The target is a thioester reductase (TE) domain-containing protein from Nocardiaceae.

Target sequence: MAYLVTGATGCIGRYLVPELLKRSDEVYVLVRPGADSAYRFDRRTREWGGGERVRPVRGDLGAPGLGIDPGWLAARRGGIDHVFHLAAGSDATAPGGTRHVVDVAERLEARVLHHVSTVEVAGAAAGPFTEGMFDIGQALRTPRQRAAFESERLVREQARVPWRIYRPSIVLGHSRTGEVDRVAGPYYFFRLLRMAAQLPRILPLLAPKLGETNVVPVDFVTRALDHIAHGPAASGTTFHLVDPRRQSVADVLNLFADQAGVPHLREVMPKQTLDTMTRLPGLAWALPRLGVPRDVLEHSEFGCWFDHRNTTAALTGTDIRVPPLAGYAPIIWKYWIENWV

Starting binder sequence: SSEELEEELVERYEEINDEFLEKLSKHYEAKEDSDDDDDDESEKKLIKILEEYFKELAEAIKKYLKEIGNLTEDTIEFVKILTKAAGAEYFVQ

All structures and binding effects described here are computed predictions rather than measurements.

## Mutant 1

Changing the binder's Glu14 to Tyr and Phe78 to Leu leaves predicted binding about the same, so the starting sequence remains the working design. In helix 1, Tyr14 adds a hydrogen bond to the backbone of target Ile202, where glutamate had no stable contact. In helix 3, Leu78 lies against target Met195 as phenylalanine did.

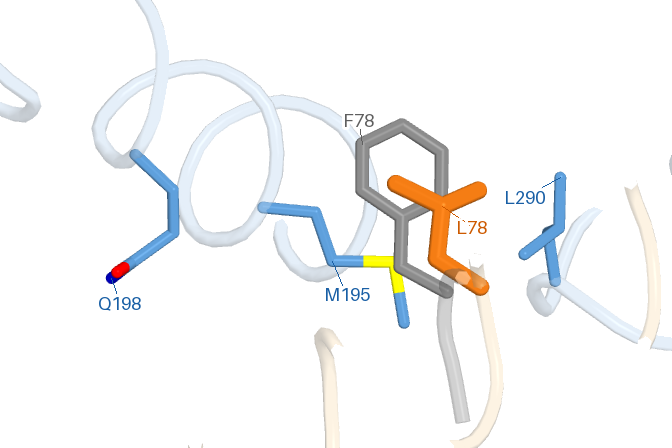
Phe78 to Leu near target Met195, Gln198 and Leu290, with the old side chain gray, the new one orange and target residues blue. Each close-up shows one of several predicted models, with close polar atoms joined by dashes; the description keeps to bonds found in a majority of the models.

## Mutant 2

Asn17 to Asp, Leu21 to Tyr and Ala85 to Gly together give a predicted loss and are discarded. Asp17 stays against target Leu206, while Tyr21 loses that contact but keeps target Val268. Gly85, like alanine, only grazes the target. A charge beside a leucine, poorer packing or a helix loosened by glycine could each contribute.

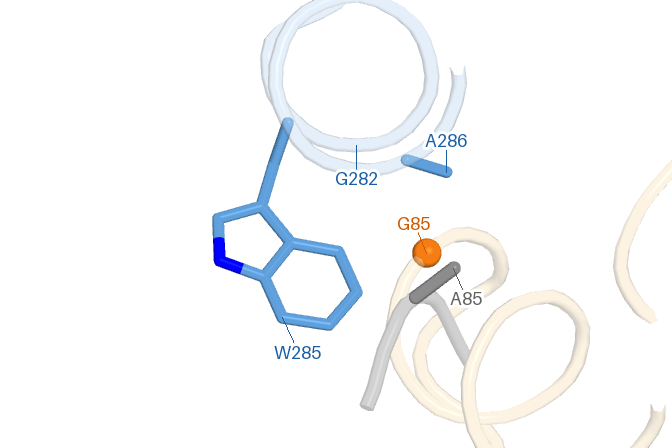
Ala85 to Gly beside target Gly282, Trp285 and Ala286.

## Mutant 3

With Asn17 to Tyr, Glu51 to Leu and Asp74 to Ala, the modelled interaction gets much weaker, and the working design stands. Tyr17 keeps target Leu206 and adds a hydrogen bond to target Arg266, and Leu51 keeps target Leu280. Ala74, however, cannot form aspartate's salt bridge with target Arg194. That loss is a plausible cause, although the binder's Leu50 and Phe54 also shed contacts.

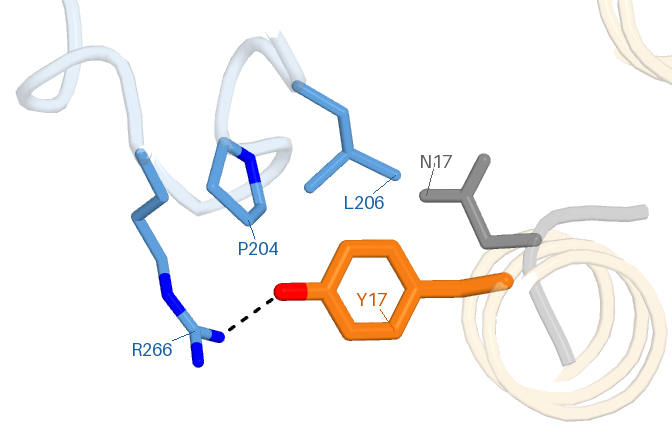
Asn17 to Tyr with target Pro204, Leu206 and Arg266.

## Mutant 4

Glu51 to Gln and Ala86 to Gly have little predicted effect and are not kept. Gln51, in helix 2, only brushes target Leu280, which glutamate packed against, so that contact appears dispensable. Neither residue at binder position 86 steadily engages the target.

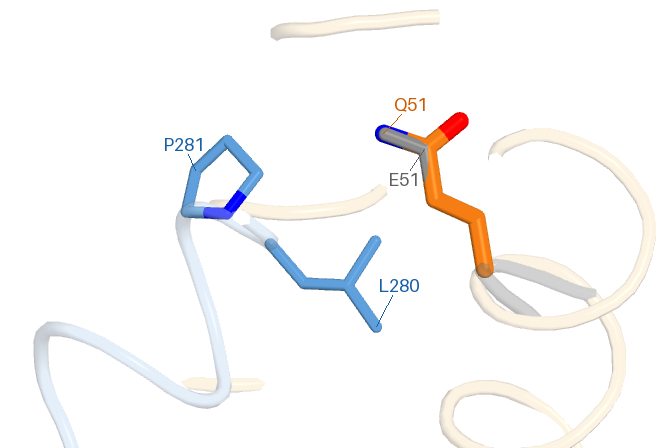
Glu51 to Gln near target Leu280 and Pro281.

## Mutant 5

Combining Tyr28 to Phe, Glu51 to Gln and Phe78 to Leu is predicted to be neutral, and the working design is unchanged. Phe28 still rests on target Pro270 and Gln272 but lacks the hydroxyl that bonded to target Thr273, suggesting that this bond is not essential. Gln51 again loosens from target Leu280, while Leu78 meets target Met195 and Leu199.

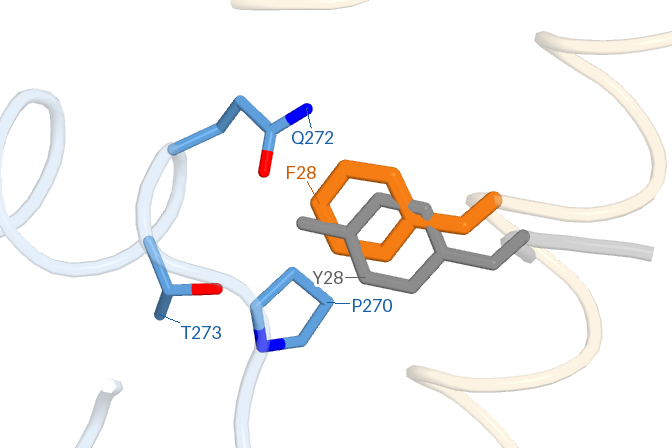
Tyr28 to Phe with target Pro270, Gln272 and Thr273.

## Mutant 6

Phe54 to Val and Ile61 to Tyr, both in helix 2, bring no clear predicted change and are set aside. The small valine gives up phenylalanine's packing with target Met277, Leu280 and Leu283. Tyr61 keeps target Leu199 and extends to Leu205, which may compensate.

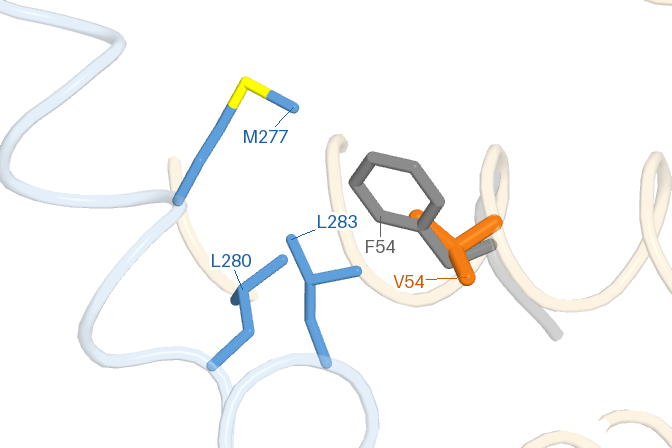
Phe54 to Val facing target Met277, Leu280 and Leu283.

## Mutant 7

Phe54 to Arg with Tyr64 to Arg is predicted to diminish binding sharply, and the pair is dropped. Arg54 makes no lasting target contact, and Arg64 keeps target Pro200 but loses Leu199. Because the mutant carrying Val54 holds up, lost bulk alone is an unlikely explanation. Charges facing these hydrophobic patches may be the problem, though the two substitutions cannot be separated.

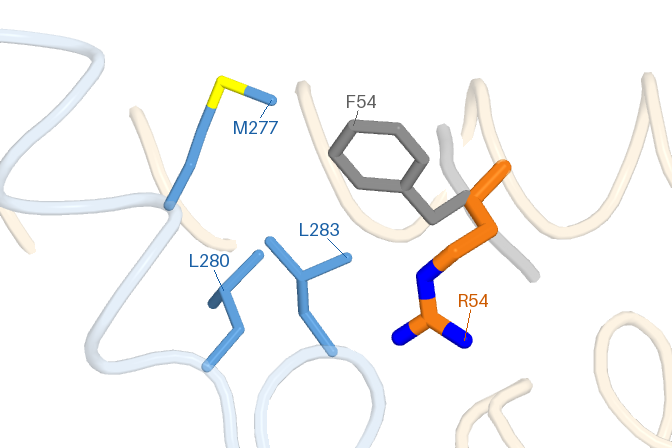
Phe54 to Arg facing target Met277, Leu280 and Leu283.

## Mutant 8

For Glu6 to Asp and Leu9 to Phe, the modelled interaction holds steady, and neither is adopted. The shorter Asp6 still reaches target Pro200. Phe9 adds target Leu199 to leucine's contacts with Pro200 and Leu203, so this part of helix 1 seems to accept a larger hydrophobic group without rewarding it.

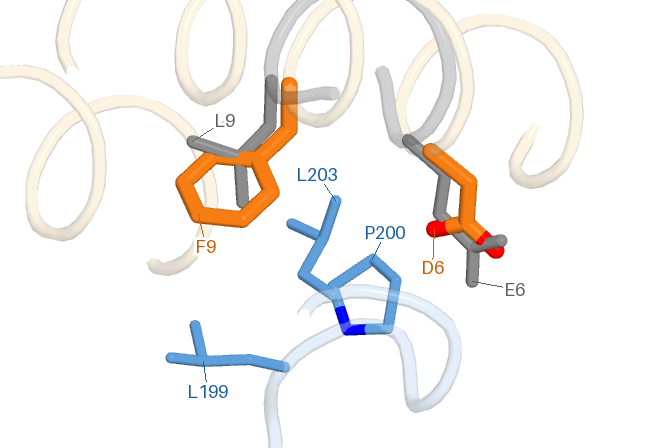
Leu9 to Phe and Glu6 to Asp near target Leu199, Pro200 and Leu203.

## Mutant 9

Leu21 to Phe and Ile81 to Thr produce neither a predicted gain nor a loss, leaving the working design in place. Phe21 retains target Leu206 and Val268 and adds Met269, so an aromatic ring can fit here. Thr81 keeps target Ala286 and Leu290 while exchanging Arg289 for Trp285.

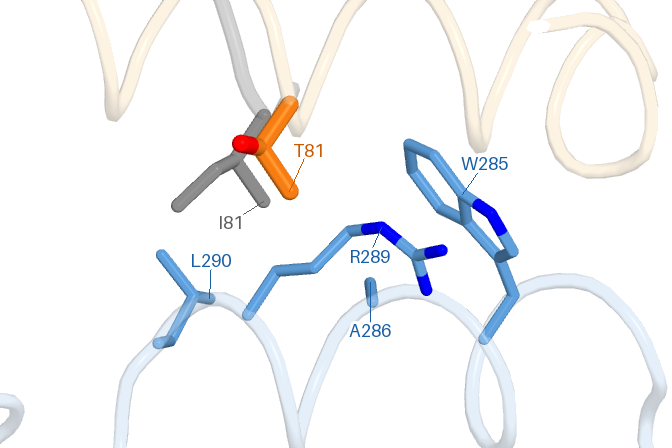
Ile81 to Thr among target Trp285, Ala286, Arg289 and Leu290.

## Mutant 10

After Leu9 to Phe, Tyr13 to Phe and Glu89 to Asp, predicted binding is essentially unchanged, and none is retained. Phe9 again reaches target Leu199. Phe13 stays on target Leu203 but loses tyrosine's packing and backbone hydrogen bond with Pro204, at no evident net cost. Binder position 89, in a loop, makes no consistent contact.

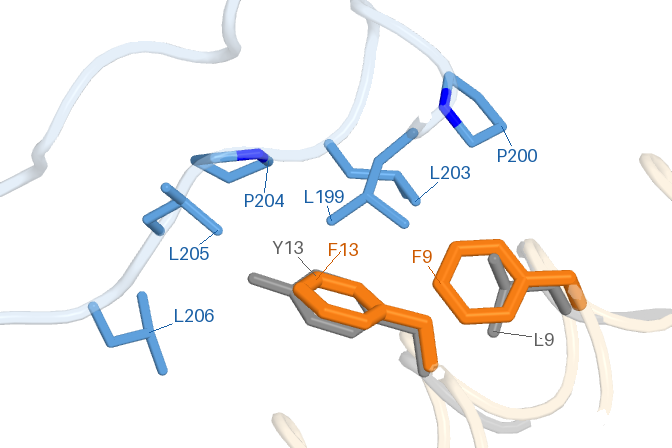
Tyr13 to Phe and Leu9 to Phe along target Leu199, Pro200 and Leu203 through Leu206.

## Mutant 11

Thr75 to Ser and Ala85 to Leu, both in helix 3, yield a predicted gain, and this mutant becomes the working design. Ser75 packs against target Gln198, to which threonine was hydrogen bonded. Where alanine barely reached the target, Leu85 settles against its Leu283 and Ala286, while the binder's Phe54 withdraws from target Met277 and Leu283. Better filling of this hydrophobic patch is a plausible explanation, but neither substitution is tested alone.

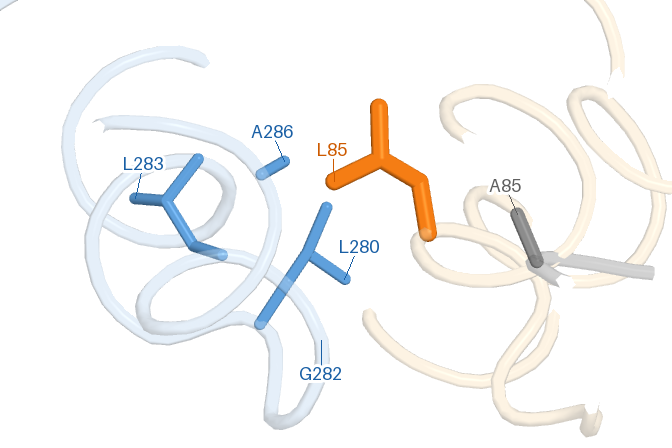
Ala85 to Leu near target Leu280, Gly282, Leu283 and Ala286, with the old binder laid onto the new pose.

## Mutant 12

The predicted effect of Leu21 to Pro, Tyr64 to Phe and Leu65 to Met is negative, so they are not carried forward. Pro21 keeps target Leu206 but loses Val268. Phe64 gains target Leu199, while Met65 slips away from it. Proline lacks the backbone NH a helix needs and may distort helix 1, consistent with the binder's Tyr13 losing its hydrogen bond to target Pro204.

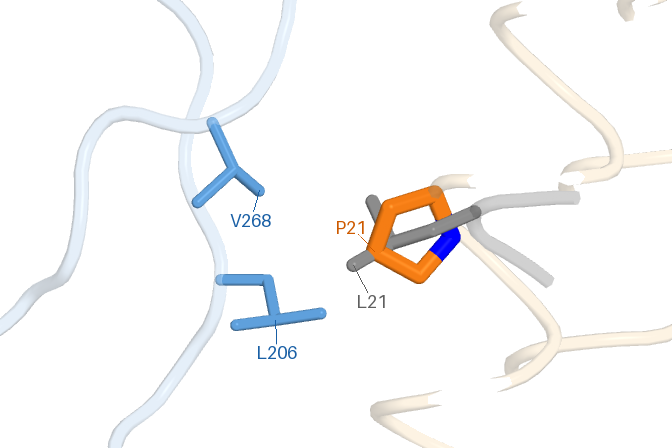
Leu21 to Pro beside target Leu206 and Val268.

## Mutant 13

Ser2 to Lys, Tyr13 to Phe and Ile68 to Thr are together predicted to boost binding, and all enter the working design. Binder positions 2 and 68 have no stable target contact before or after. Phe13 gives up target Ile202 and the backbone hydrogen bonds to Leu203 and Pro204, and packs along Leu203, Pro204 and Leu205. The binder's Asn17 now bonds to the target's Pro204 backbone. This rearrangement may help, but Phe13 also appears in the neutral mutant 10, so the source of the gain is uncertain.

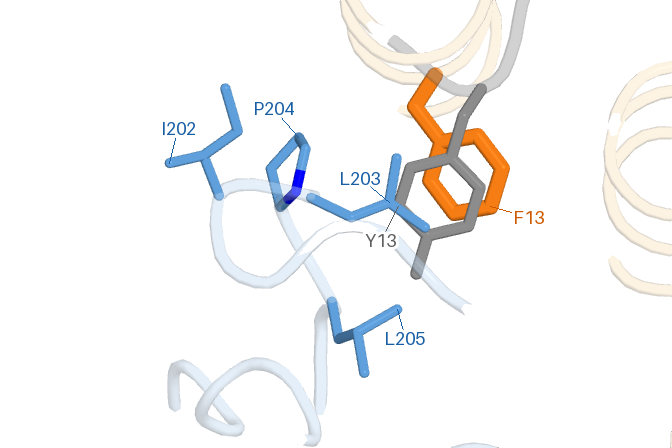
Tyr13 to Phe against target Ile202, Leu203, Pro204 and Leu205.

## Mutant 14

Asn70 to Leu and Lys80 to Glu make little difference to the modelled interaction and are left out. Leu70, in a loop, contacts target Gln198 as asparagine did, and Glu80, like lysine, only skims target Trp285. A salt bridge appears between the binder's Glu77 and target Arg191 without evident benefit.

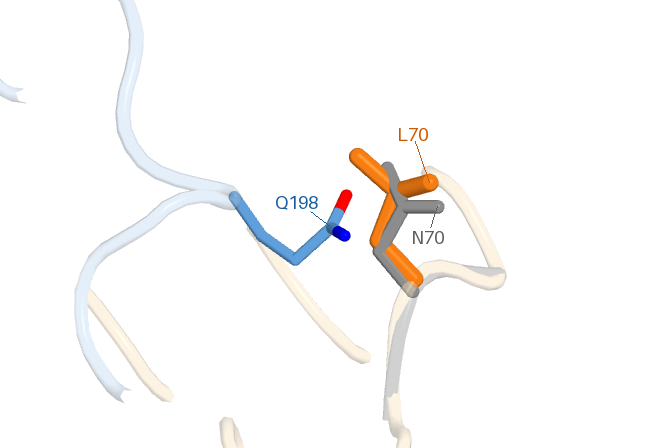
Asn70 to Leu next to target Gln198.

## Mutant 15

Glu14 to Tyr and Phe78 to Leu, applied to the current working design, are again predicted to be neutral and are not kept. Tyr14 packs against target Pro204, which glutamate hardly reached. Leu78 holds target Met195 and Leu199 but loses Leu192 and Ala196, so the changes may offset each other.

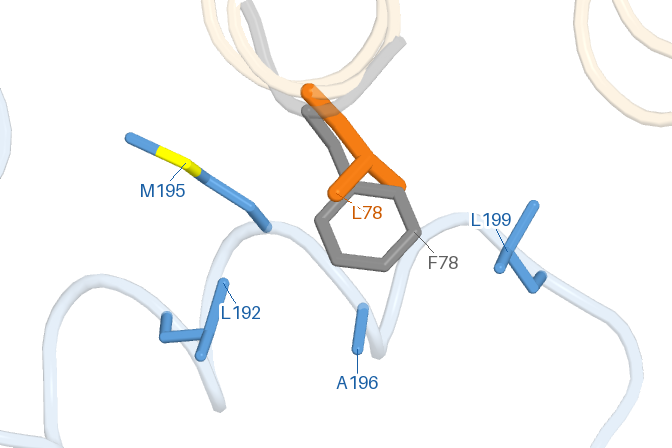
Phe78 to Leu with target Leu192, Met195, Ala196 and Leu199.

## Mutant 16

Asp37 to Pro, Lys62 to Asp and Lys80 to Glu leave predicted binding much as it was, and the working design stays. Binder positions 37 and 62 have no steady target contact in either form. Glu80 lies more firmly against target Trp285 than lysine did, and the bridge from binder Glu77 to target Arg191 recurs, again without a net effect.

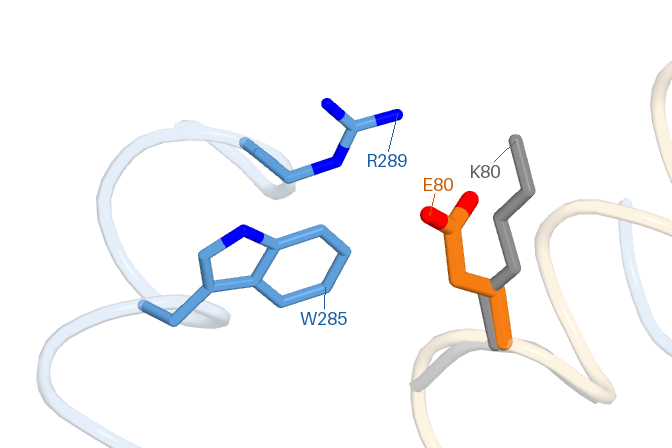
Lys80 to Glu near target Trp285 and Arg289.

## Final design and target preferences

The best design is mutant 13, which carries Ser2 to Lys, Tyr13 to Phe, Ile68 to Thr, Thr75 to Ser and Ala85 to Leu. It is predicted to bind more strongly than the starting design, with a confidently modelled interface.

Final binder sequence: SKEELEEELVERFEEINDEFLEKLSKHYEAKEDSDDDDDDESEKKLIKILEEYFKELAEAIKKYLKETGNLTEDSIEFVKILTKLAGAEYFVQ

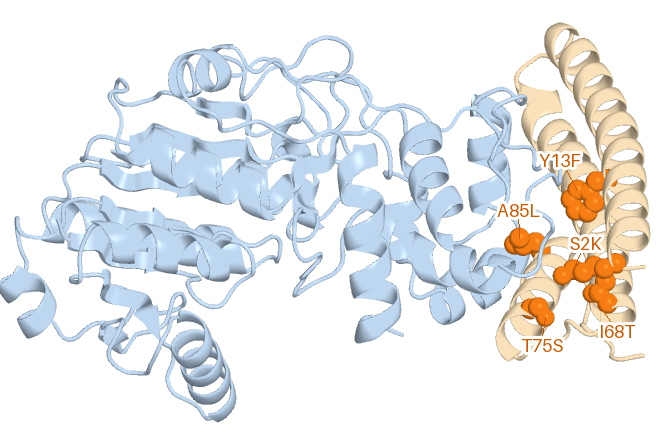
The final complex, with the target pale blue, the binder pale orange and side chains that differ from the start as orange spheres.

The predictions favor broad hydrophobic coverage from all three binder helices. In helix 1, Leu9, Val10, Phe13 and Leu21 follow the target loop from Pro200 to Leu206, while Phe20 and Leu24 cover target Met269 and Tyr28 rests on Pro270. In helix 2, Leu46, Ile47, Leu50 and Phe54 cover target Thr276, Met277 and Leu280, while Ile61 and Tyr64 meet Leu199 and Pro200. In helix 3, Phe78 and Ile81 gather around target Met195, and Leu85 reaches Leu283. Binder positions 9, 21 and 78 appear to accept either leucine or phenylalanine, while leucine looks preferable to alanine or glycine at 85.

The favored polar contacts include salt bridges from binder Asp74 to target Arg194 and from binder Glu43 to target Arg279, the latter untested, and the hydrogen bond from binder Asn17 to the target's Pro204 backbone. The tyrosine hydroxyls at binder positions 13 and 28 appear dispensable, and extra contacts often bring no predicted gain.

The predictions argue against arginine at binder positions 54 and 64, proline at 21, removing the acid at 74, and aspartate or tyrosine at 17. Each of these cautions is an inference from mutants carrying several substitutions.